# A minibinder against 7-carboxy-7-deazaguanine synthase

The starting design was a 69-residue helical minibinder with no reliably predicted position on its target, 7-carboxy-7-deazaguanine synthase from Bacillales.

Target sequence, possibly one domain of the enzyme: MAKGIPVLEIFGPTIQGEGMVIGQKTMFVRTAGCDYSCSWCDSAFTWDGSAKKDIRWMTAEEIFAELKDIGGDAFSHVTISGGNPALLKQLDAFIELLKENNIRAALETQGTVYQDWFTLIDDLTISPKPPSSKMVTNFQKLDHILTSLQENDRQHAVSLKVVIFNDEDLEFAKTVHKRYPGIPFYLQVGNDDVHTTDDQSLIAHLLGKYEALVDKVAVDAELNLVRVLPQLHTLLWGNKRGV

Starting design: QLTIAEFREFLEWLKENYDENLGISIDLLMEIQGGEDDEYFDEFREFLLEVYDEEFMEELFEKFEESRR

Computed backbone of the complex, before any changes:
């Protein structure tokens, strides 16, 4: 059975708001399906079944054509996000097409499934989910993914990102950082109010949380090598989707 | 070891009894991973075991078996 890629959103050009390439001009392709059900997910429609009728089963060429229709020549970077796009073996053809056209590929994933096409990703962000998510990290699976990337000489393309809502999440992040000390590590301020339309109150709230996280990191010697990031797109557009 | 038919019954039971608690749409996962055809049975089963803790899945299956008595 041949199946296309289950696409929910294609949008941009915009900027990447999180992780190792924060501020990077990019187009987004959001795929359906996730193996986690994080309690604070801002894209639960990708895995809870509510958007199932909105899924477009697209070939790699159809996705690329739509990217060019929307973005023209105004992009050279594409971010594949979801749910968890790592569930989709069939993404290989789309990643190859991007590379053939000199377009950089970025992936956002949670470190639960490895795909051979990871070796073609230029900016690979792996985001183990902290305790506040109510998901449990399988470190053997995460070890396997990171070891496989190192064995394929892809360690330069990889970073770890952990979203932080509370002190327990920060302790989890320190555990991850200590386990993988050679991998660039990012602490991401979490958005705990994903439904509000009061942008100014949200921005002030999130900047307060960002300052609090920075203060904790500043005095902790175990975190000397980490980067602490705001969620940049939320500071610009609040909870608006498609930006 | 489950037959294909038993595994499908288990999945339907999960949808009816644990969909809200798991949060994940089993129908969606089946569609993205090749659907319900028998030739994909082992692949989808391996996918679920890769994604979920084997011990957790065994506990859910035991509850499924108890519900059938």
């Amino acid at each position: 059975m041949a199946k296309g890629i289950p696409v929910l959103e294609i949008f941009g050009p915009t900027i990447q708001g999180e992780g190792m390439v924060i501020g990077q001009k990019t187009m987004f392709v959001r795929t359906a399906g996730c193996d986690y059900s994080c309690s604070w997910c801002d894209s639960a429609f990708t895995w809870d079944g509510s958007a199932k009728k909105d899924i477009r089963w697209m070939t790699a060429e159809e996705i690329f054509a739509e990217l060019k229709d929307i973005g023209g020549d105004a992009f050279s970077h594409v971010t594949i996000s979801g749910g968890n796009p790592a569930l989709l073996k069939q993404l290989d053809a789309f990643i190859e097409l991007l590379k053939e056209n000199n377009i950089r590929a970025a992936l956002e994933t949670q470190g639960t499934v490895y795909q051979d096409w990871f070796t073609l990703i230029d900016d690979l962000t792996i985001s183990p989910k902290p305790p506040s998510s109510k998901m449990v990290t399988n470190f053997q699976k995460l070890d396997h993914i990171l070891t496989s990337l190192q064995e394929n000489d892809r360690q330069h393309a990889v970073s770890l990102k952990v979203v932080i809502f509370n002190d327990e999440d920060l302790e989890f992040a320190k555990t991850v950082h200590k386990r993988y000390p050679g991998i660039p590590f990012y602490l991401q301020v979490g958005n705990d109010d994903v439904h509000t339309t009061d942008d100014q109150s949200l921005i002030a709230h999130l900047l307060g949380k960002y300052e609090a996280l920075v203060d904790k990191v500043a005095v902790d010697a175990e975190l000397n090598l980490v980067r602490v990031l705001p969620q940049l797109h939320t500071l610009l557009w609040g909870n608006k989707r498609g930006v | 070891q489950l037959t294909i038919a038993e595994f499908r019954e288990f999945l339907e039971w999960l949808k009816e009894n644990y969909d809200e608690n798991l949060g994940i749409s089993i129908d969606l996962l089946m569609e993205i991973q090749g659907g319900e055809d028998d030739e994909y049975f082992d692949e989808f089963r391996e996918f679920l075991l890769e994604v979920y803790d084997e011990e957790f899945m065994e506990e859910l299956f035991e509850k499924f078996e108890e519900s059938r008595r």

All structures and shifts in binding were predicted by computation, and none was checked by experiment. Each trial altered the reference, meaning the best design so far, and was compared with it. Changes were always made in the binder.

## Trial 1: S25I and V51N

S25 in helix 2 became isoleucine, and V51 in helix 3 became asparagine. Neither had identifiable contacts in the unsettled starting complex. The pair was predicted to be deleterious. The variant also lacked a dependable pose, so no contact could explain the decline.

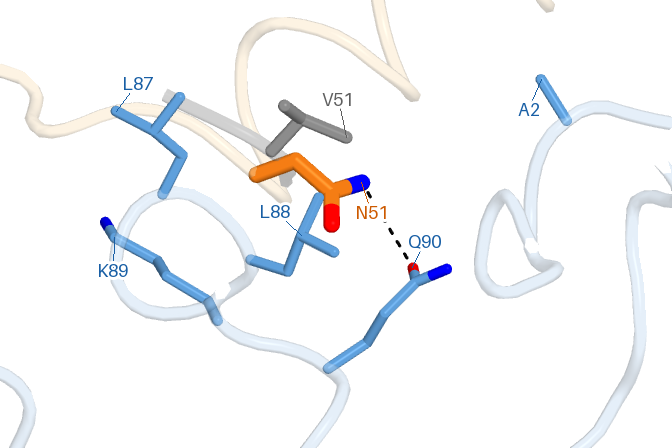
V51N near target L87, L88 and Q90, with the old binder laid onto the new pose, the old side chain gray, the new one orange and target residues blue. Each close-up shows one of several predicted models, with close polar atoms joined by dashes; only those that persist from model to model count as bonds in the text.

## Trial 2: L28E and L49E

Glutamate replaced L28 in helix 2 and L49 in helix 3, whose partners were likewise unknown. This variant was predicted to bind more weakly. Its placement remained uncertain, though trading two leucines for charges may have removed nonpolar surface needed for folding or binding.

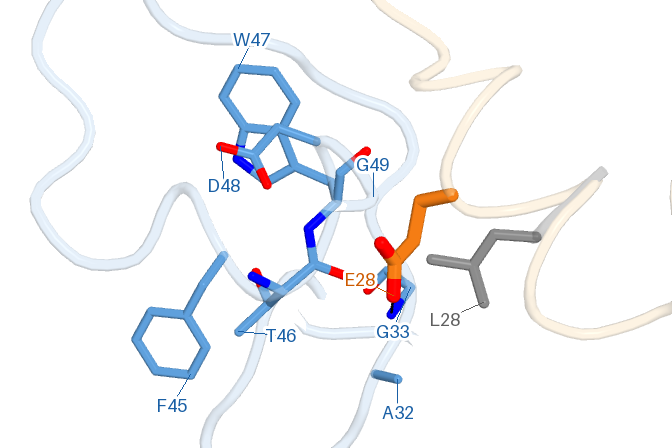
L28E with target A32, G33, T46 and W47.

## Trial 3: D27T

D27 in helix 2, also without assignable contacts, became the uncharged threonine. The change was predicted to be strongly beneficial, and this design became the reference.

The binder now settled with helix 2 against the target, yet T27 itself made no lasting contact. Removing a negative charge may have eased the approach to a surface bearing acidic residues, but the contacts did not explain the gain.

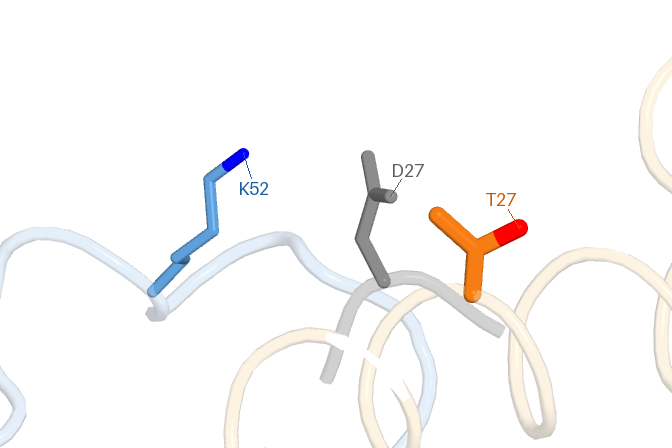
D27T with target K52.

## Trial 4: E12D and I24Y

E12 in helix 1, which had no stable target contact, was shortened to aspartate. I24 in helix 2, which rested against target D48, became tyrosine. The variant was predicted to bind more tightly, and both changes were carried forward.

D12 stayed out of the interface, while Y24 still lay against target D48. A ring with a hydroxyl might suit that polar spot, although the two effects were not separated.

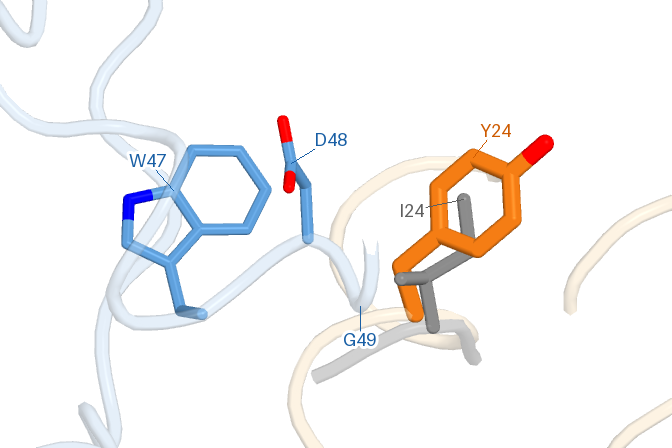
I24Y with target W47, D48 and G49.

## Trial 5: L29W and E50A

L29 in helix 2, packed against target G33 and C34, became tryptophan. E50 in helix 3, whose backbone hydrogen-bonded to target K141, became alanine. Together they were predicted to be strongly deleterious.

A50 kept the backbone bond. W29 added contacts with target L87 and L88 and a hydrogen bond to the C34 backbone. Binder I32 reached target P6, but binder L28 and E31 lost target K52. The large ring may have displaced the helix, though losing the glutamate could also have mattered.

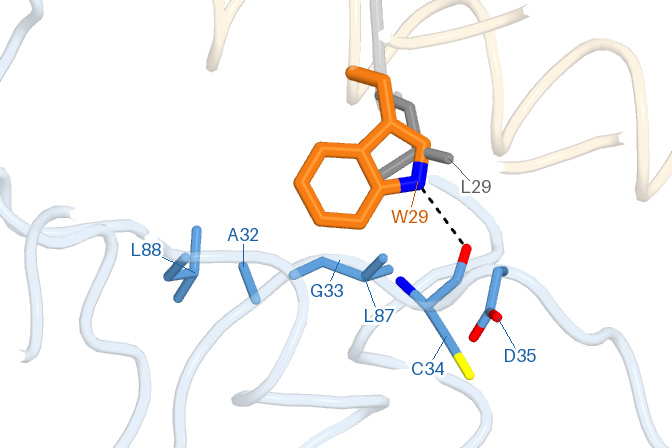
L29W with target G33, C34, L87 and L88.

## Trial 6: A5E

A5 in helix 1, with no persistent target contact, became glutamate. Binding was predicted to be weaker. E5 made no steady contact either, so any cause was probably indirect, perhaps extra negative charge on an already acidic binder.

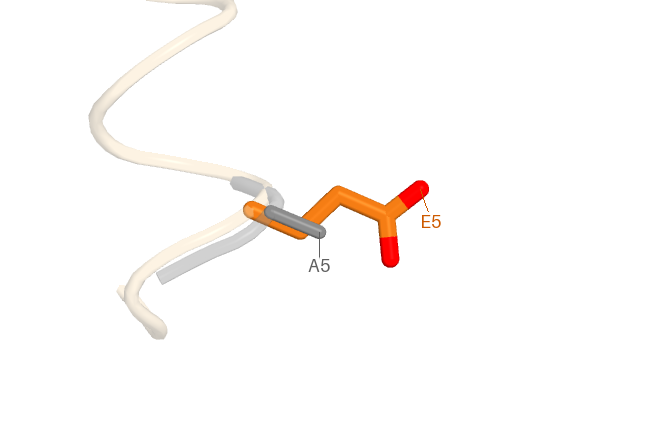
A5E, with no target residue close enough to be drawn.

## Trial 7: L29Y and I32P

Both changes fell in helix 2, where L29 touched target G33 and C34 and I32 touched target A32 and W57. The tyrosine and proline variant was predicted to bind much more weakly, and it no longer docked reliably. Added bulk, a distorted helix or both could have been responsible.

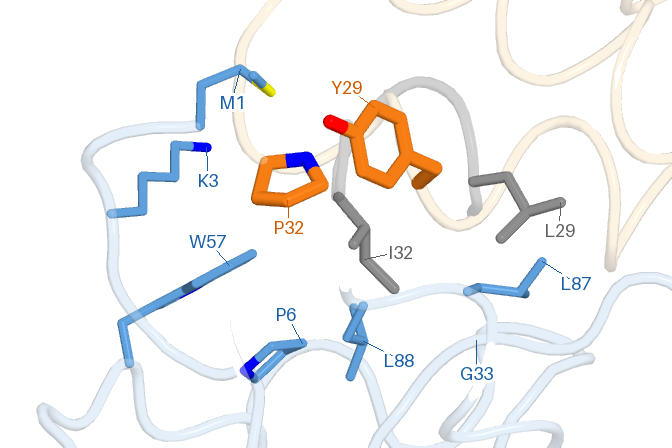
L29Y and I32P laid onto the earlier design's pose, near target P6, G33, W57 and L87.

## Trial 8: I32P

Proline alone replaced I32, the residue lying against target A32 and W57. This was predicted to be highly deleterious, again leaving no trustworthy pose.

Proline was therefore enough to unsettle the complex without a change at position 29. It lacks the backbone NH that helical hydrogen bonding needs, and it probably disturbed helix 2 while also removing a projecting nonpolar side chain.

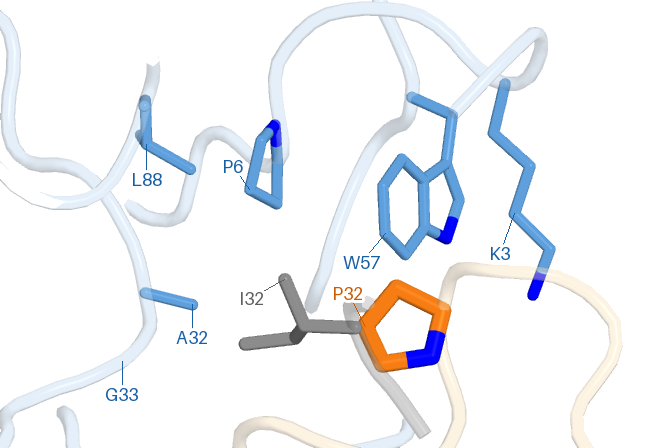
I32P laid onto the earlier design's pose, near target P6, A32, W57 and L88.

## Trial 9: L29R and E50D

L29, against target G33 and C34, became arginine, while E50, bonded through its backbone to target K141, became aspartate. Much weaker binding was predicted, and the binder lost its defined position.

A long, charged side chain may have fitted poorly where leucine had packed. Aspartate also favors helices less than glutamate, so either change could have contributed.

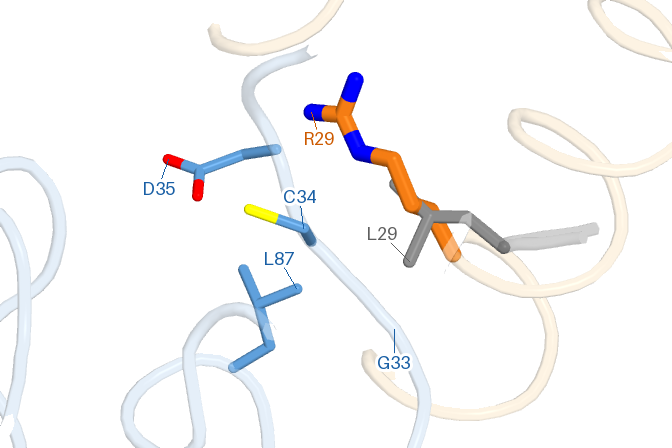
L29R with target G33, C34, D35 and L87.

## Trial 10: N21V and Y52E

N21 in helix 2, which leaned on target W47, became valine. Y52, in the loop after helix 3, packed against target D35 and hydrogen-bonded to its backbone; it became glutamate. The combination was predicted to be strongly deleterious.

No dependable pose remained. An acid in place of the ring beside target D35 could have been repelled, but the valine's share was unknown.

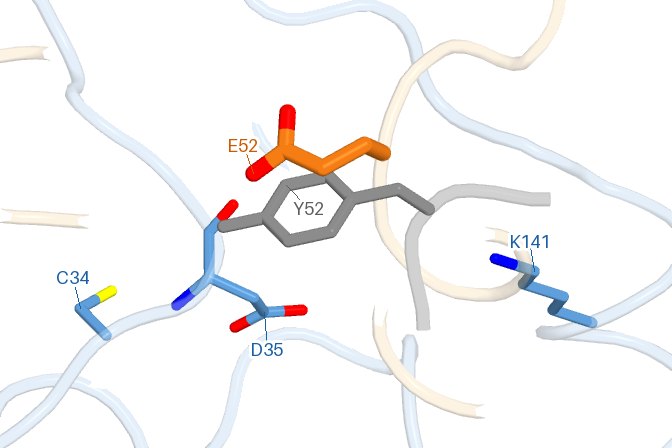
Y52E with target C34, D35 and K141.

## Trial 11: S25Q and Q33N

S25, which hydrogen-bonded to the target C34 backbone and touched target W47, became glutamine. Q33, also in helix 2 and only grazing target M1, L87 and L88, became asparagine. The pair was predicted to be beneficial and entered the reference.

Q25 kept serine's contacts and added a bond to the target Y36 backbone, while N33 had no steady partner. Nearby, binder Y24 met target G49, binder L28 exchanged target W47 and K52 for A32 and I55, and binder L29 left target G33. Glutamine's longer reach and amide group plausibly suited the loop's backbone, although S25Q was never tested alone.

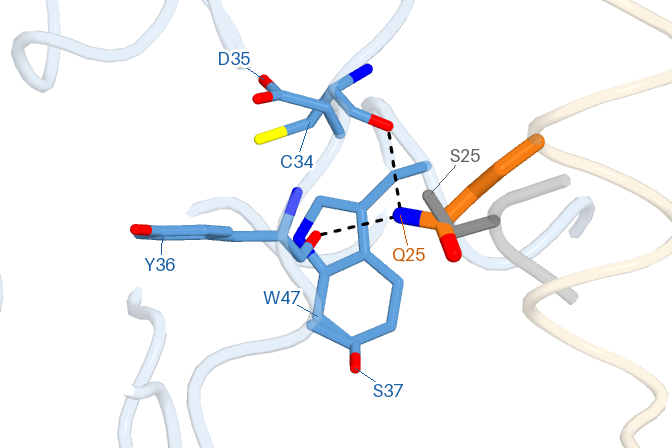
S25Q with target C34, Y36 and W47.

## Trial 12: L29Y

L29, now resting on target L87, became tyrosine with no accompanying change. The variant was predicted to bind far more weakly.

Y29 kept target L87, packed on D35 and hydrogen-bonded to the C34 and D35 backbone. However, binder L28 lost target I55, binder F47 lost target V113, and binder Y52 lost target D35. The ring apparently made its contacts at its neighbors' expense. Limited room here would also fit the earlier tryptophan, tyrosine and arginine variants.

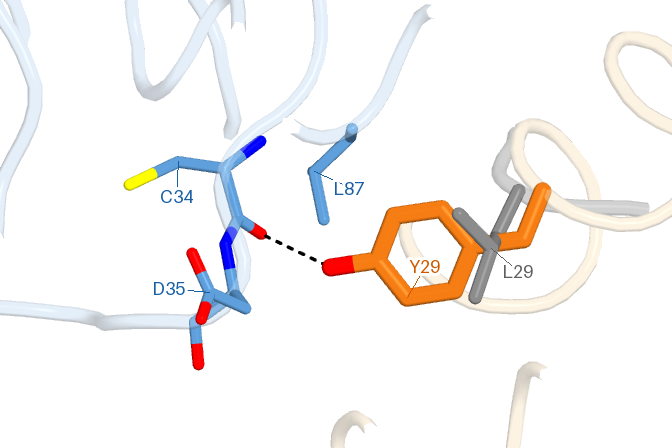
L29Y with target C34, D35 and L87.

## Trial 13: Y24L and E31Y

In helix 2, Y24 against target G49 became leucine, and E31 against target W57 became tyrosine. The pair was predicted to be roughly neutral, and the reference stood.

L24 lay on target D48. Y31 packed against target K52, I55 and W57, hydrogen-bonded to W57 and used its backbone to bond to K3. Meanwhile binder Q25 shifted, losing its bond to the target C34 backbone and its packing on W47, and binder L28 lost target A32. Gains and losses may have cancelled.

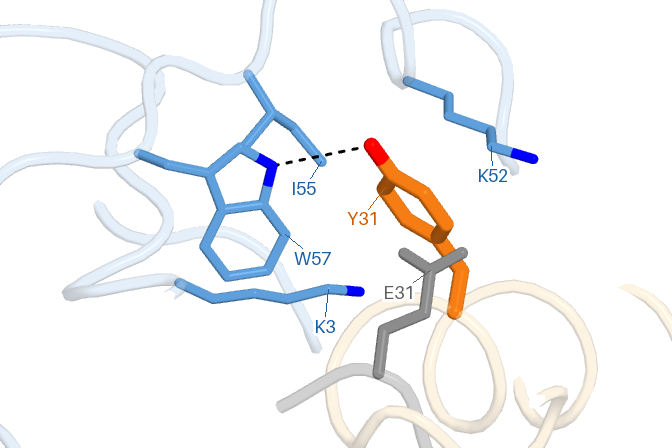
E31Y with target K3, K52, I55 and W57.

## Trial 14: Y24H

Y24, in contact with target G49, became histidine. This was predicted to be essentially neutral and was not kept. H24 touched both target D48 and G49, and binder L28 picked up target G33. The smaller polar ring seemed an adequate substitute, suggesting that tyrosine's hydroxyl was dispensable.

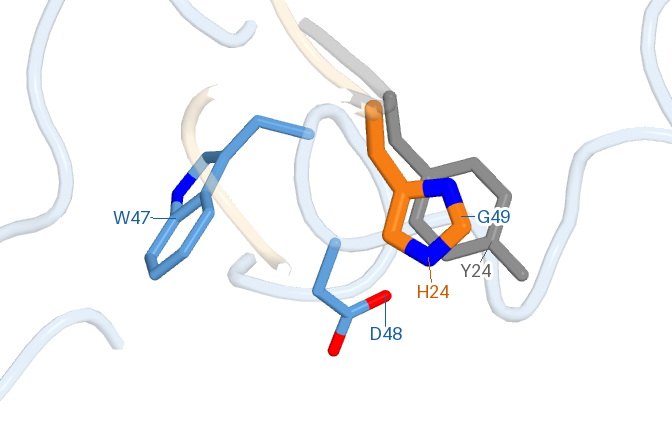
Y24H with target W47, D48 and G49.

## Trial 15: Q25I and V51E

Q25, bonded to the target C34 and Y36 backbone and packed on W47, became isoleucine. V51, which touched target D35 and L87 and bonded through its backbone to K141, became glutamate. These changes were predicted to be severely deleterious.

I25 packed against target D35, Y36, S37 and W47, but its side chain could not hydrogen-bond. E51 kept the bond to target K141, lost L87 and put a negative charge close to D35. Binder Y24 and L28 also lost packing. Both the missing bonds and the repulsion were plausible causes.

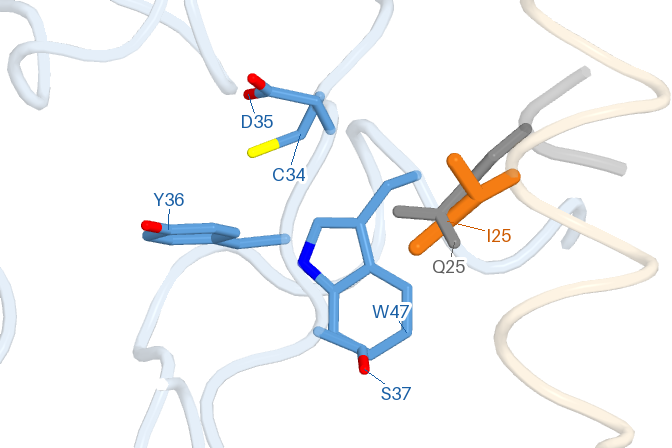
Q25I with target C34, D35, Y36, S37 and W47.

## Trial 16: Y52R

Y52, packed against target D35, became arginine. The change was predicted to weaken binding greatly.

R52 hydrogen-bonded to the target D35 backbone, but formed no salt bridge and lost the packing. Binder N21 also lost target W47, and binder I32 lost target P6 and W57. With both glutamate and arginine variants faring poorly, the position probably depended more on the ring's shape than on charge.

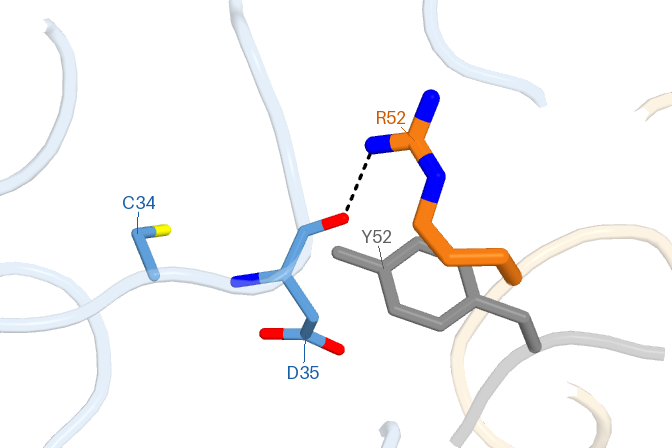
Y52R with target C34 and D35.

## Trial 17: L28F and E31Y

L28, nestled against target A32, I55 and W57, became phenylalanine, and E31, against target W57, became tyrosine. The variant was predicted to bind much more weakly.

F28 spread over target A32, T46, W47, G49, K52 and I55, while Y31 packed on K52, I55 and W57. Binder Y24, L29 and I32 lost target G49, L87 and L88, respectively. Since E31Y had been tolerated alongside Y24L, suspicion fell on the phenylalanine, or on crowding between the two rings.

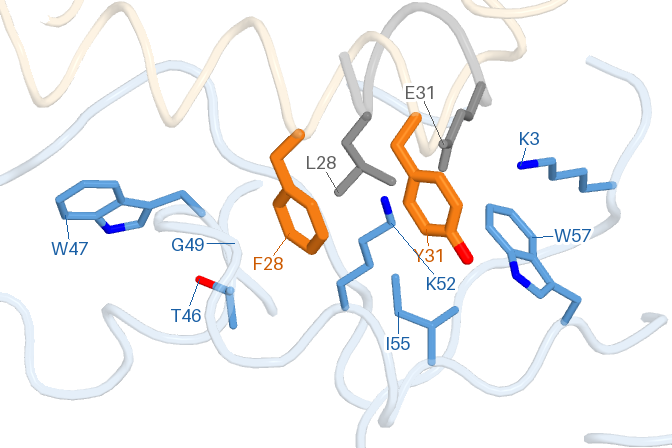
L28F and E31Y with target W47, K52, I55 and W57.

## The best design and what the target favors

The best design, from trial 11, carried E12D, I24Y, S25Q, D27T and Q33N. It had a confidently modelled interface and was predicted to bind far more tightly than the start.

Final design: QLTIAEFREFLDWLKENYDENLGYQITLLMEINGGEDDEYFDEFREFLLEVYDEEFMEELFEKFEESRR

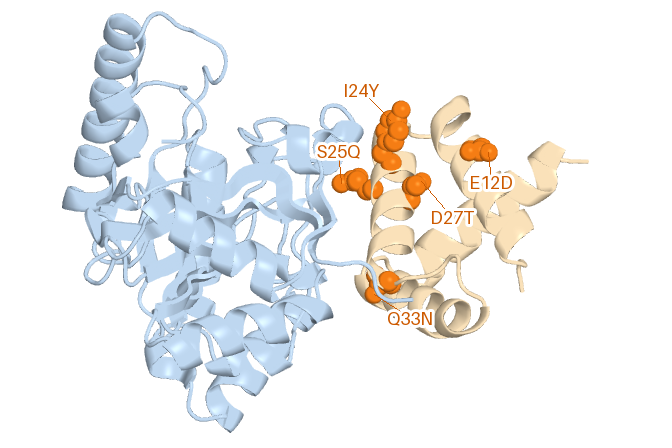
The whole final complex, with the target pale blue, the binder pale orange and side chains that differ from the start as orange spheres.

Helix 2 carried most of the interface. The predictions favored medium-sized aliphatic side chains there: binder L28 against target A32, I55 and W57, binder L29 against target L87, and binder I32 against target P6, W57 and L88. They also favored a hydrogen-bonding glutamine at binder position 25, reaching the target C34 and Y36 backbone, and threonine over aspartate at 27. Position 24 accepted tyrosine or histidine. Binder N21 and E31 added packing on target W47 and W57, respectively.

Beyond that helix, binder D37 bonded to the target M1 backbone, and the backbone of binder E50 and V51 bonded to target K141. Nonpolar binder F47 and V51 covered target L87, with F47 also on V113. Beside target D35, the predictions favored uncharged side chains, valine at 51 and tyrosine at 52.

They argued against proline at 32, larger residues at 29 and probably 28, charge at 52, and, less certainly, added acids elsewhere. Extra contacts from one side chain did not improve predicted binding when its neighbors lost theirs.